User: What surface does this nanobody cover on its target, subunit B of Escherichia coli 1,2-phenylacetyl-CoA epoxidase?

Target: MSNVYWPLYEVFVRGKQGLSHRHVGSLHAADERMALENARDAYTRRSEGCSIWVVKASEIVASQPEERGEFFDPAESKVYRHPTFYTIPDGIEHM

Starting binder: EVQLVESGGRLVRTGGSLRLSCAASGSVSTIFQRGWFRQAPGKEREVVALINGKTDKPWHADFVKGRFTISRDNAKNTVYLQMNSLKPEDTAVYYCAAELLGEFNEYWGQGTQVTVSS

In silico complex, binder last:
């Protein structure tokens, strides 16, 4: 796991044909420039159109396992009501 | 699995020089990155120098730039830290480390003590 003296970075790569960046792995680096260079060397071939994101693992916001039930089950948290509370008349098709 | 063994730490006078060695054994072909770190008593561990195992490109922390040089001997699976112009503030336990991609694990040696006297 990362720490302040040798940060862990998560690496995301979008290929030439890809629509989004996908997670390909992680690595440690002493600074942001090194993180990008290491990511290129470790997780890509040097090809045009490749896009790399790196993010420090310590800067990722994640849900906590101990709040899983309440966080992922709205019935165990605040009630959310649909904005429309009127009855839909019979014979109207929702397509 | 990788085992790392540091050697070379000892007492030296201010202004002196010292070379640390870190021999790697085991699955050494999977090592992506190697480096040197240090920890003085009561302080947090800090990065000193790193070397990219694919390109041999070195990186040195600003506080050692011009004084310390990391290098690698691939035939011996060994990295070195050449330490010149040593100062008392360089006194610390020096650790080598290796990162293996795919396992998301870092491996550490046991450390070697460097003491710089006035």
């Amino acid at each position: 796991m990362s720490n302040v003296y040798w940060p862990l970075y998560e690496v995301f790569v979008r290929g030439k044909q890809g629509l989004s960046h996908r997670h390909v792995g992680s690595l440690h680096a002493a600074d942001e420039r090194m993180a990008l260079e290491n990511a290129r060397d470790a997780y890509t071939r040097r090809s045009e159109g490749c896009s790399i994101w790196v993010v420090k693992a310590s800067e990722i916001v994640a849900s906590q396992p101990e709040e899983r039930g309440e966080f992922f089950d709205p019935a165990e948290s605040k009630v959310y009501r649909h904005p429309t509370f009127y009855t839909i008349p019979d014979g109207i098709e929702h397509m | 699995e990788v085992q790392l063994v540091e050697s070379g730490g000892r007492l030296v006078r201010t202004g002196g020089s010292l070379r640390l060695s870190c021999a790697a054994s085991g699955s050494v072909s999977t090592i992506f990155q190697r480096g040197w770190f240090r920890q003085a008593p009561g302080k947090e561990r800090e990065v000193v120098a790193l070397i990219n195992g694919k390109t041999d490109k070195p990186w040195h922390a600003d506080f050692v730039k011009g004084r310390f040089t990391i290098s690698r001997d691939n035939a011996k699976n060994t990295v070195y830290l050449q330490m010149n112009s040593l100062k008392p503030e360089d006194t610390a336990v020096y650790y080598c480390a290796a990162e293996l991609l795919g396992e998301f694990n870092e491996y550490w040696g046991q450390g070697t003590q460097v003491t710089v006297s006035s």

Expert: It covers the target's loop at Tyr5 and Trp6, a strand from Ser26 to His28, and a helix face around Met34, Asn38 and Asp41. Numbering is sequential along each chain, not an antibody scheme. All structures and binding changes here are computed, not measured. The reference is the best design so far.

User: Binder Phe104 rests on target Ser26, while binder Glu106 grazes the target. With proline in place of Phe104 and arginine in place of Glu106, how does binding compare?

Expert: It is predicted to be slightly better, so this mutant becomes the reference. The proline meets target Leu8, and the arginine lies against target Trp6 and His28, hydrogen bonding to the latter. Its longer reach may help, though neither substitution is isolated.

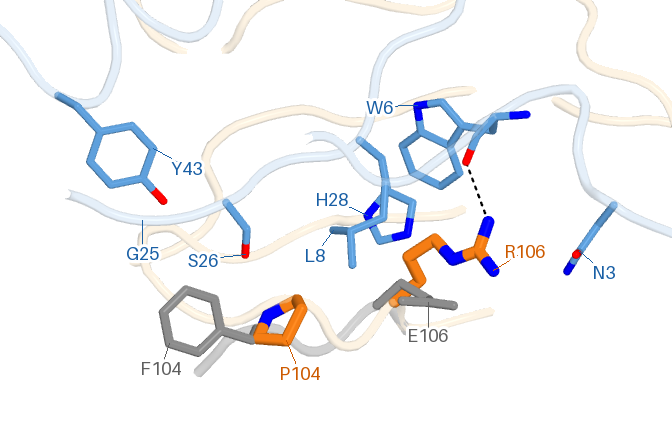
Binder Pro104 and Arg106 near target Trp6, Leu8 and His28, with old side chains gray, new ones orange and target residues blue. Only one of the repeated predictions is pictured each time, with dashes for its possible hydrogen bonds; the description keeps to bonds found in a majority of the models.

User: Binder Lys57 forms a salt bridge with target Glu37; binder Glu99 contacts target Trp6 and Leu27 and hydrogen bonds to His28. Does arginine in place of Lys57, with threonine in place of Glu99, impair binding?

Expert: Yes, predicted binding is impaired. The arginine pairs with target Asp41 but approaches the target's positive Arg40 and Arg46. The shorter threonine loses Leu27 and the His28 hydrogen bonds, perhaps with too little to compensate.

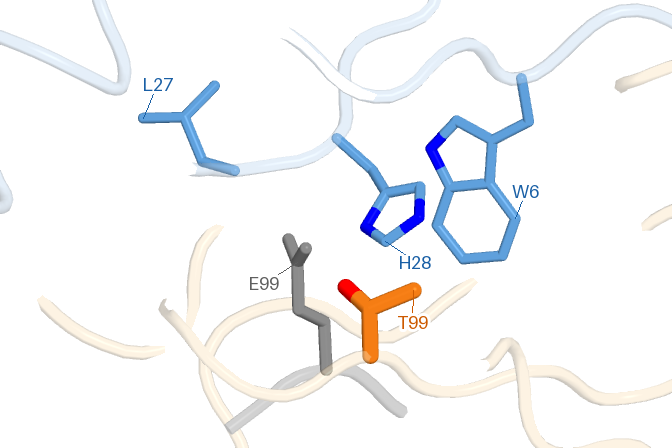
Threonine in place of binder Glu99, with target Trp6, Leu27 and His28.

User: Binder Asn52 hydrogen bonds to target Asn38 and Asp41, and binder Arg106 covers target Trp6 and His28. Does glycine in place of Asn52, with serine in place of Arg106, give tighter binding?

Expert: No, the model expects looser binding. Glycine makes no lasting contact and serine only skims the target, so both may be too small.

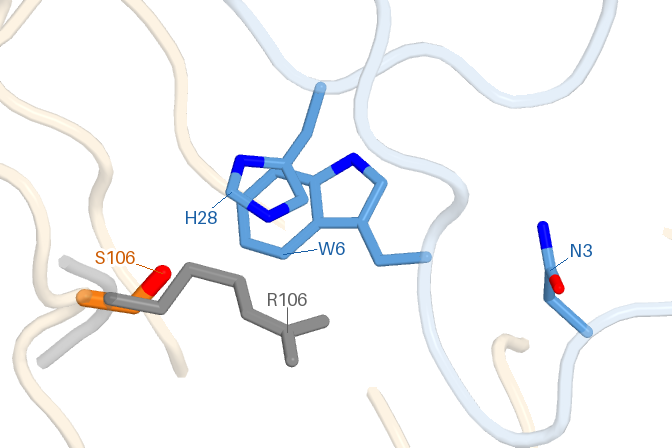
Serine in place of binder Arg106, with target Asn3, Trp6 and His28.

User: In CDR3, consider threonine in place of Glu99, arginine in place of Leu100, asparagine in place of Gly102 and serine in place of Glu103. Glu99 bonds to target His28; the others make little or no contact. Worth it?

Expert: Probably, yes. A gain is predicted, and all four carry forward. Threonine again gives up the His28 bonds, but binder Asn102 pairs backbone to backbone with target Ser26 and hydrogen bonds to target Tyr43. The arginine and serine only brush the surface. Fastening the loop to the strand plausibly helps, though the gain belongs to the group.

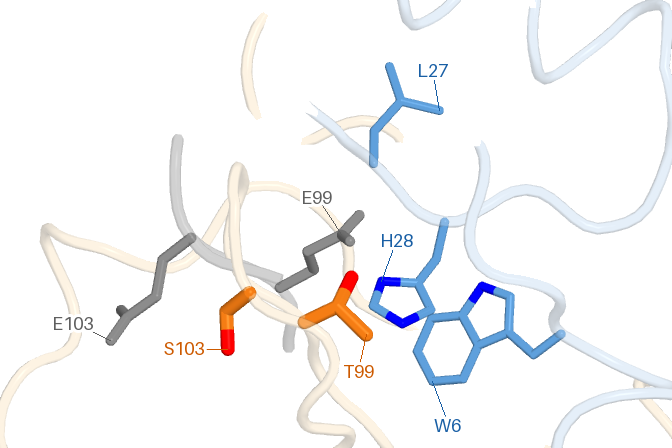
Binder substitutions to Thr99 and Ser103, with target Trp6, Leu27 and His28.

User: Binder Lys57 pairs with target Glu37, binder Arg100 grazes target His28, and binder Arg106 now bonds to target Trp6's backbone. How does binding compare with arginine in place of Lys57, tyrosine in place of Arg100 and proline in place of Arg106?

Expert: It is computed to be worse than the reference. The new arginine switches to target Asp41, and tyrosine finds no stable partner. Proline still touches Trp6 and His28 but cannot donate a hydrogen bond, a possible cause.

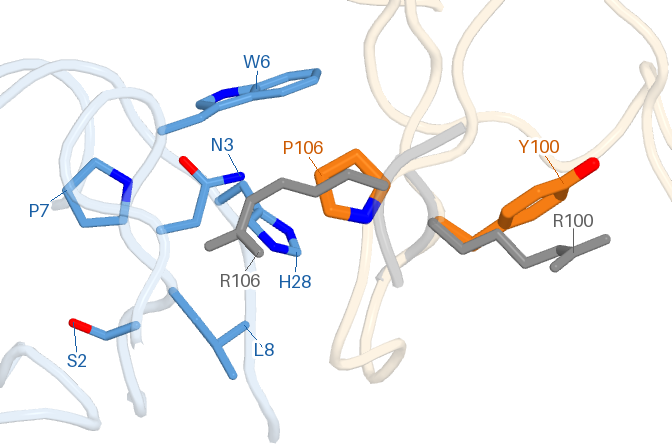
Binder substitutions to Pro106 and Tyr100, with target Trp6 and His28.

User: Binder Gln33 touches target Met34 and hydrogen bonds to target Trp6 and His28. Does asparagine in place of Gln33 impair binding, alongside arginine in place of Lys57, target Glu37's partner?

Expert: No; predicted binding stays about the same, and the reference stands. Asparagine keeps the His28 bond and trades Trp6 and Met34 for target Asn38, while arginine bridges to target Asp41. Gains and losses may cancel.

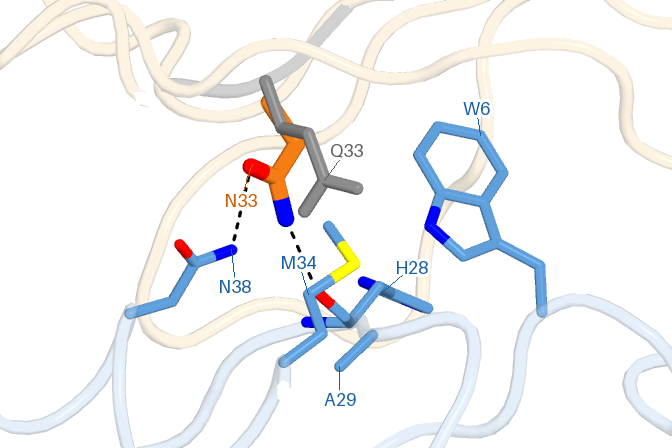
Asparagine in place of binder Gln33, with target Trp6, His28, Met34 and Asn38.

User: Binder Lys54 bonds to target Asp41's backbone, and binder Trp59 covers target Ala30 and Met34 and bonds to Asp31. Binder Ala97 and, faintly, Ala98 touch target Trp6. Is binding tighter with histidine in place of Lys54, lysine in place of Trp59, leucine in place of Ala97 and isoleucine in place of Ala98?

Expert: No, it is predicted to be far weaker. The model cannot place this mutant reliably, so contacts cannot explain the drop.

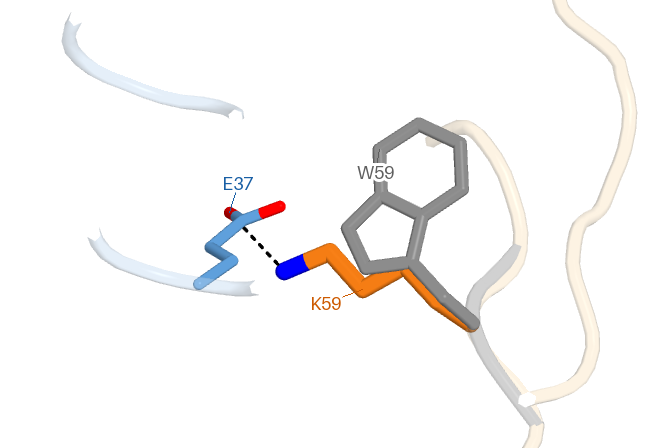
Lysine in place of binder Trp59, with target Glu37 and the old binder laid onto the new pose.

User: Binder Gln33 and Arg106 both hydrogen bond to target Trp6. Is asparagine in place of Gln33, with aspartate in place of Arg106, worth it?

Expert: Probably not; binding is predicted to fall sharply. Asparagine again bonds to target His28 and Asn38, while aspartate hardly reaches Trp6. Since the asparagine was tolerated earlier, albeit in different company, the short, acidic aspartate is the likelier cause.

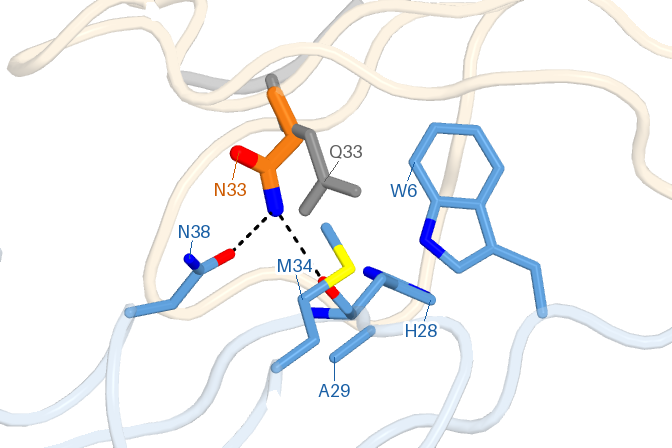
Asparagine in place of binder Gln33, among target Trp6, His28 and Asn38.

User: Binder Trp59 spans target Ala30, Asp31 and Met34. Binder Arg106 holds target Trp6 and His28, which binder Ala98 and Asn105 respectively skim. How does binding compare with leucine in place of Trp59, methionine in place of Ala98, tyrosine in place of Asn105 and asparagine in place of Arg106?

Expert: It is modelled as far worse. Leucine keeps only Met34 and asparagine only His28, while the other two stay peripheral. Shrinking two large contact residues probably contributes.

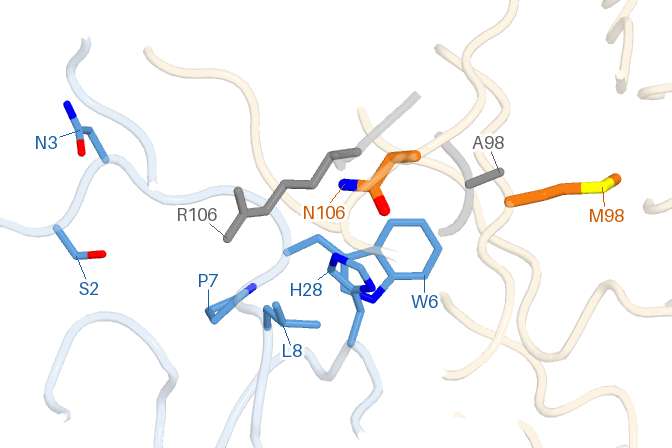
Binder substitutions to Asn106 and Met98, with target Trp6 and His28.

User: Binder Lys54 and Arg106 bond to the backbone at target Asp41 and Trp6, respectively; binder Arg100 and Asn105 graze target His28. Is binding impaired by proline in place of Lys54, tyrosine in place of Arg100, threonine in place of Asn105 and valine in place of Arg106?

Expert: Probably, though the prediction is uncertain. Valine sits against target Asn3, Trp6 and His28, and the others touch little or nothing. Both bonds to the backbone disappear, which may matter. The reference stays.

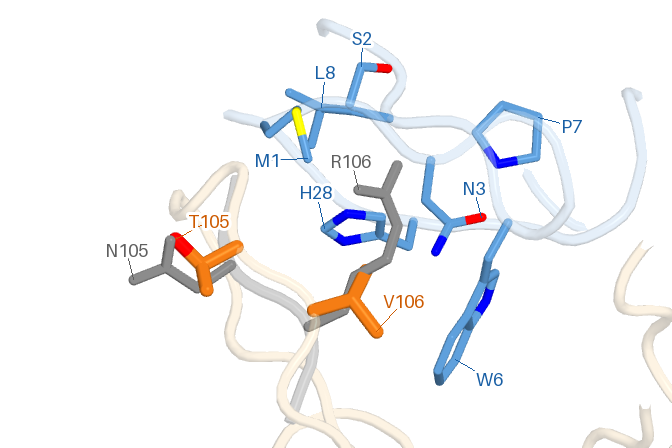
Binder substitutions to Val106 and Thr105, with target Asn3, Trp6 and His28.

User: Binder Arg34 has no consistent target contact, binder Lys57 pairs with target Glu37, and binder Asn105 skims target His28. Does a mutant with threonine in place of Arg34, arginine in place of Lys57 and arginine in place of Asn105 bind more tightly?

Expert: Yes, slightly more tightly in the prediction, making it the reference. Binder Arg57 leans on Glu37 and bridges to target Asp41, which also gains a hydrogen bond from binder Thr55. The other two substitutions add no contacts. Arg57 also appeared in worse and unchanged mutants, so the contacts leave the cause unsettled.

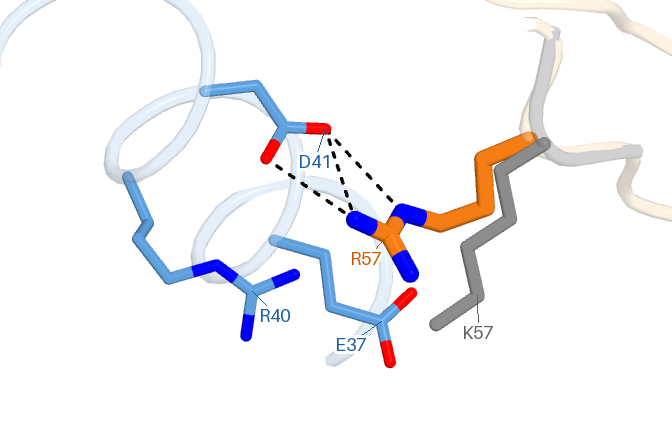
Arginine in place of binder Lys57, with target Glu37, Arg40 and Asp41.

User: In CDR2, Leu50 touches target Trp6, Ala30 and Met34, and binder Asn52 bonds to target Asn38 and Asp41. Is isoleucine in place of Leu50, with tyrosine in place of Asn52, worthwhile?

Expert: Probably not; weaker binding is expected. Isoleucine misses Ala30. Tyrosine lies on Met34 and Asn38 and bonds to target Glu37, but this may not repay the loss of asparagine's bonds to the helix.

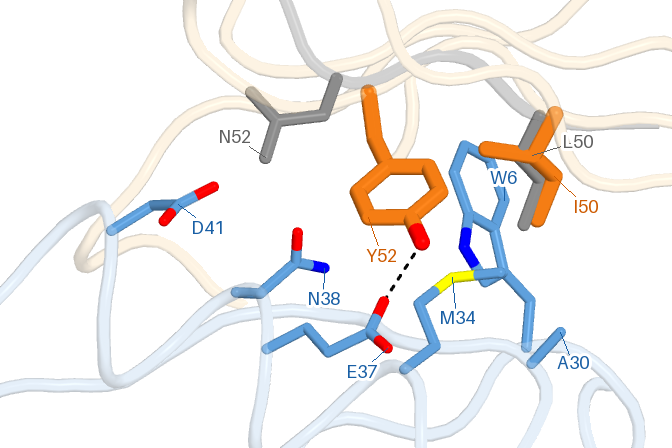
Binder substitutions to Ile50 and Tyr52, with target Ala30, Met34, Glu37 and Asn38.

User: Binder Trp59 engages target Ala30, Asp31 and Met34, while binder Arg105 brushes target His28. Following valine in place of Trp59 and isoleucine in place of Arg105, how does binding compare?

Expert: It is predicted to be far worse. Isoleucine stays marginal, valine retains only Met34, and binder Asn52 loses its bonds to the helix. Every mutant lacking Trp59 fares badly, suggesting that its broad ring and hydrogen bond donor matter, although it is never changed alone.

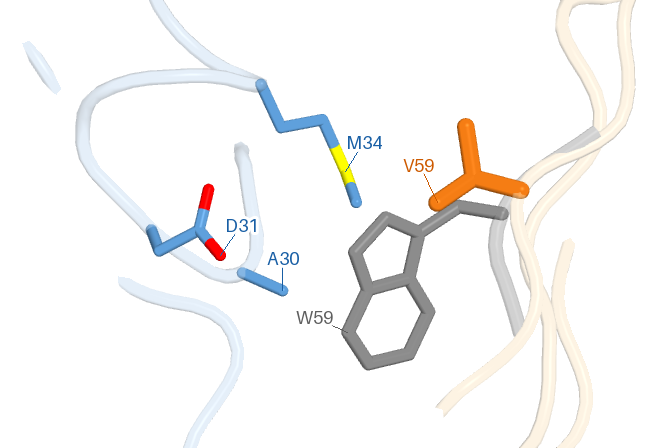
Valine in place of binder Trp59, with target Ala30, Asp31 and Met34.

User: Binder Asn102 bonds to target Ser26 and Tyr43, binder Pro104's backbone to target His28, and binder Arg106 to target Trp6. Do aspartate in place of Asn102, threonine in place of Pro104 and asparagine in place of Arg106 impair binding?

Expert: Yes, computed binding is impaired. Aspartate preserves the Ser26 and Tyr43 bonds, but the other two now bond to target Met1. Their weaker hold on His28 and Trp6 is a plausible reason.

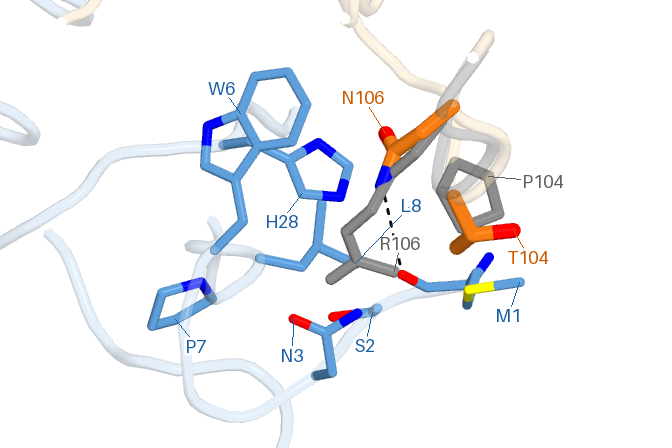
Binder substitutions to Asn106 and Thr104, with target Met1, Trp6 and His28.

User: Which design is best overall?

Expert: The one carrying Thr34, Arg57, Thr99, Arg100, Asn102, Ser103, Pro104, Arg105 and Arg106. It is predicted to bind far better than the start, with moderate confidence in the modelled interface.

Final binder: EVQLVESGGRLVRTGGSLRLSCAASGSVSTIFQTGWFRQAPGKEREVVALINGKTDRPWHADFVKGRFTISRDNAKNTVYLQMNSLKPEDTAVYYCAATRLNSPRRYWGQGTQVTVSS

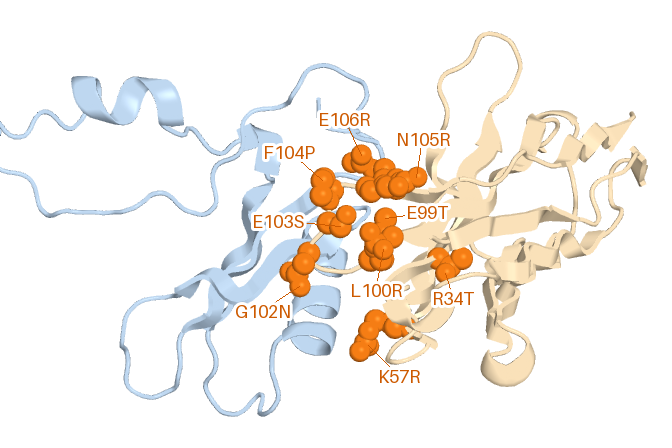
The final complex, with the target pale blue, the binder pale orange and side chains differing from the start as orange spheres.

User: What does this target want from a binder?

Expert: The predictions favor a large aromatic at binder position 59, over target Ala30 and Met34, and a long hydrogen bond donor, arginine, at binder position 106 beside target Trp6 and His28. They also favor compact polar side chains at binder position 52, facing the helix, and 102, along the strand. Binder Phe37 and Leu50 supply nonpolar contact around target Trp6, and either lysine or arginine at binder position 57 finds an acidic partner on the helix.

They disfavor shrinking binder Trp59, shortening Arg106 or reversing its charge, and putting glycine or tyrosine in place of Asn52. Each preference is inferred from substitutions made together.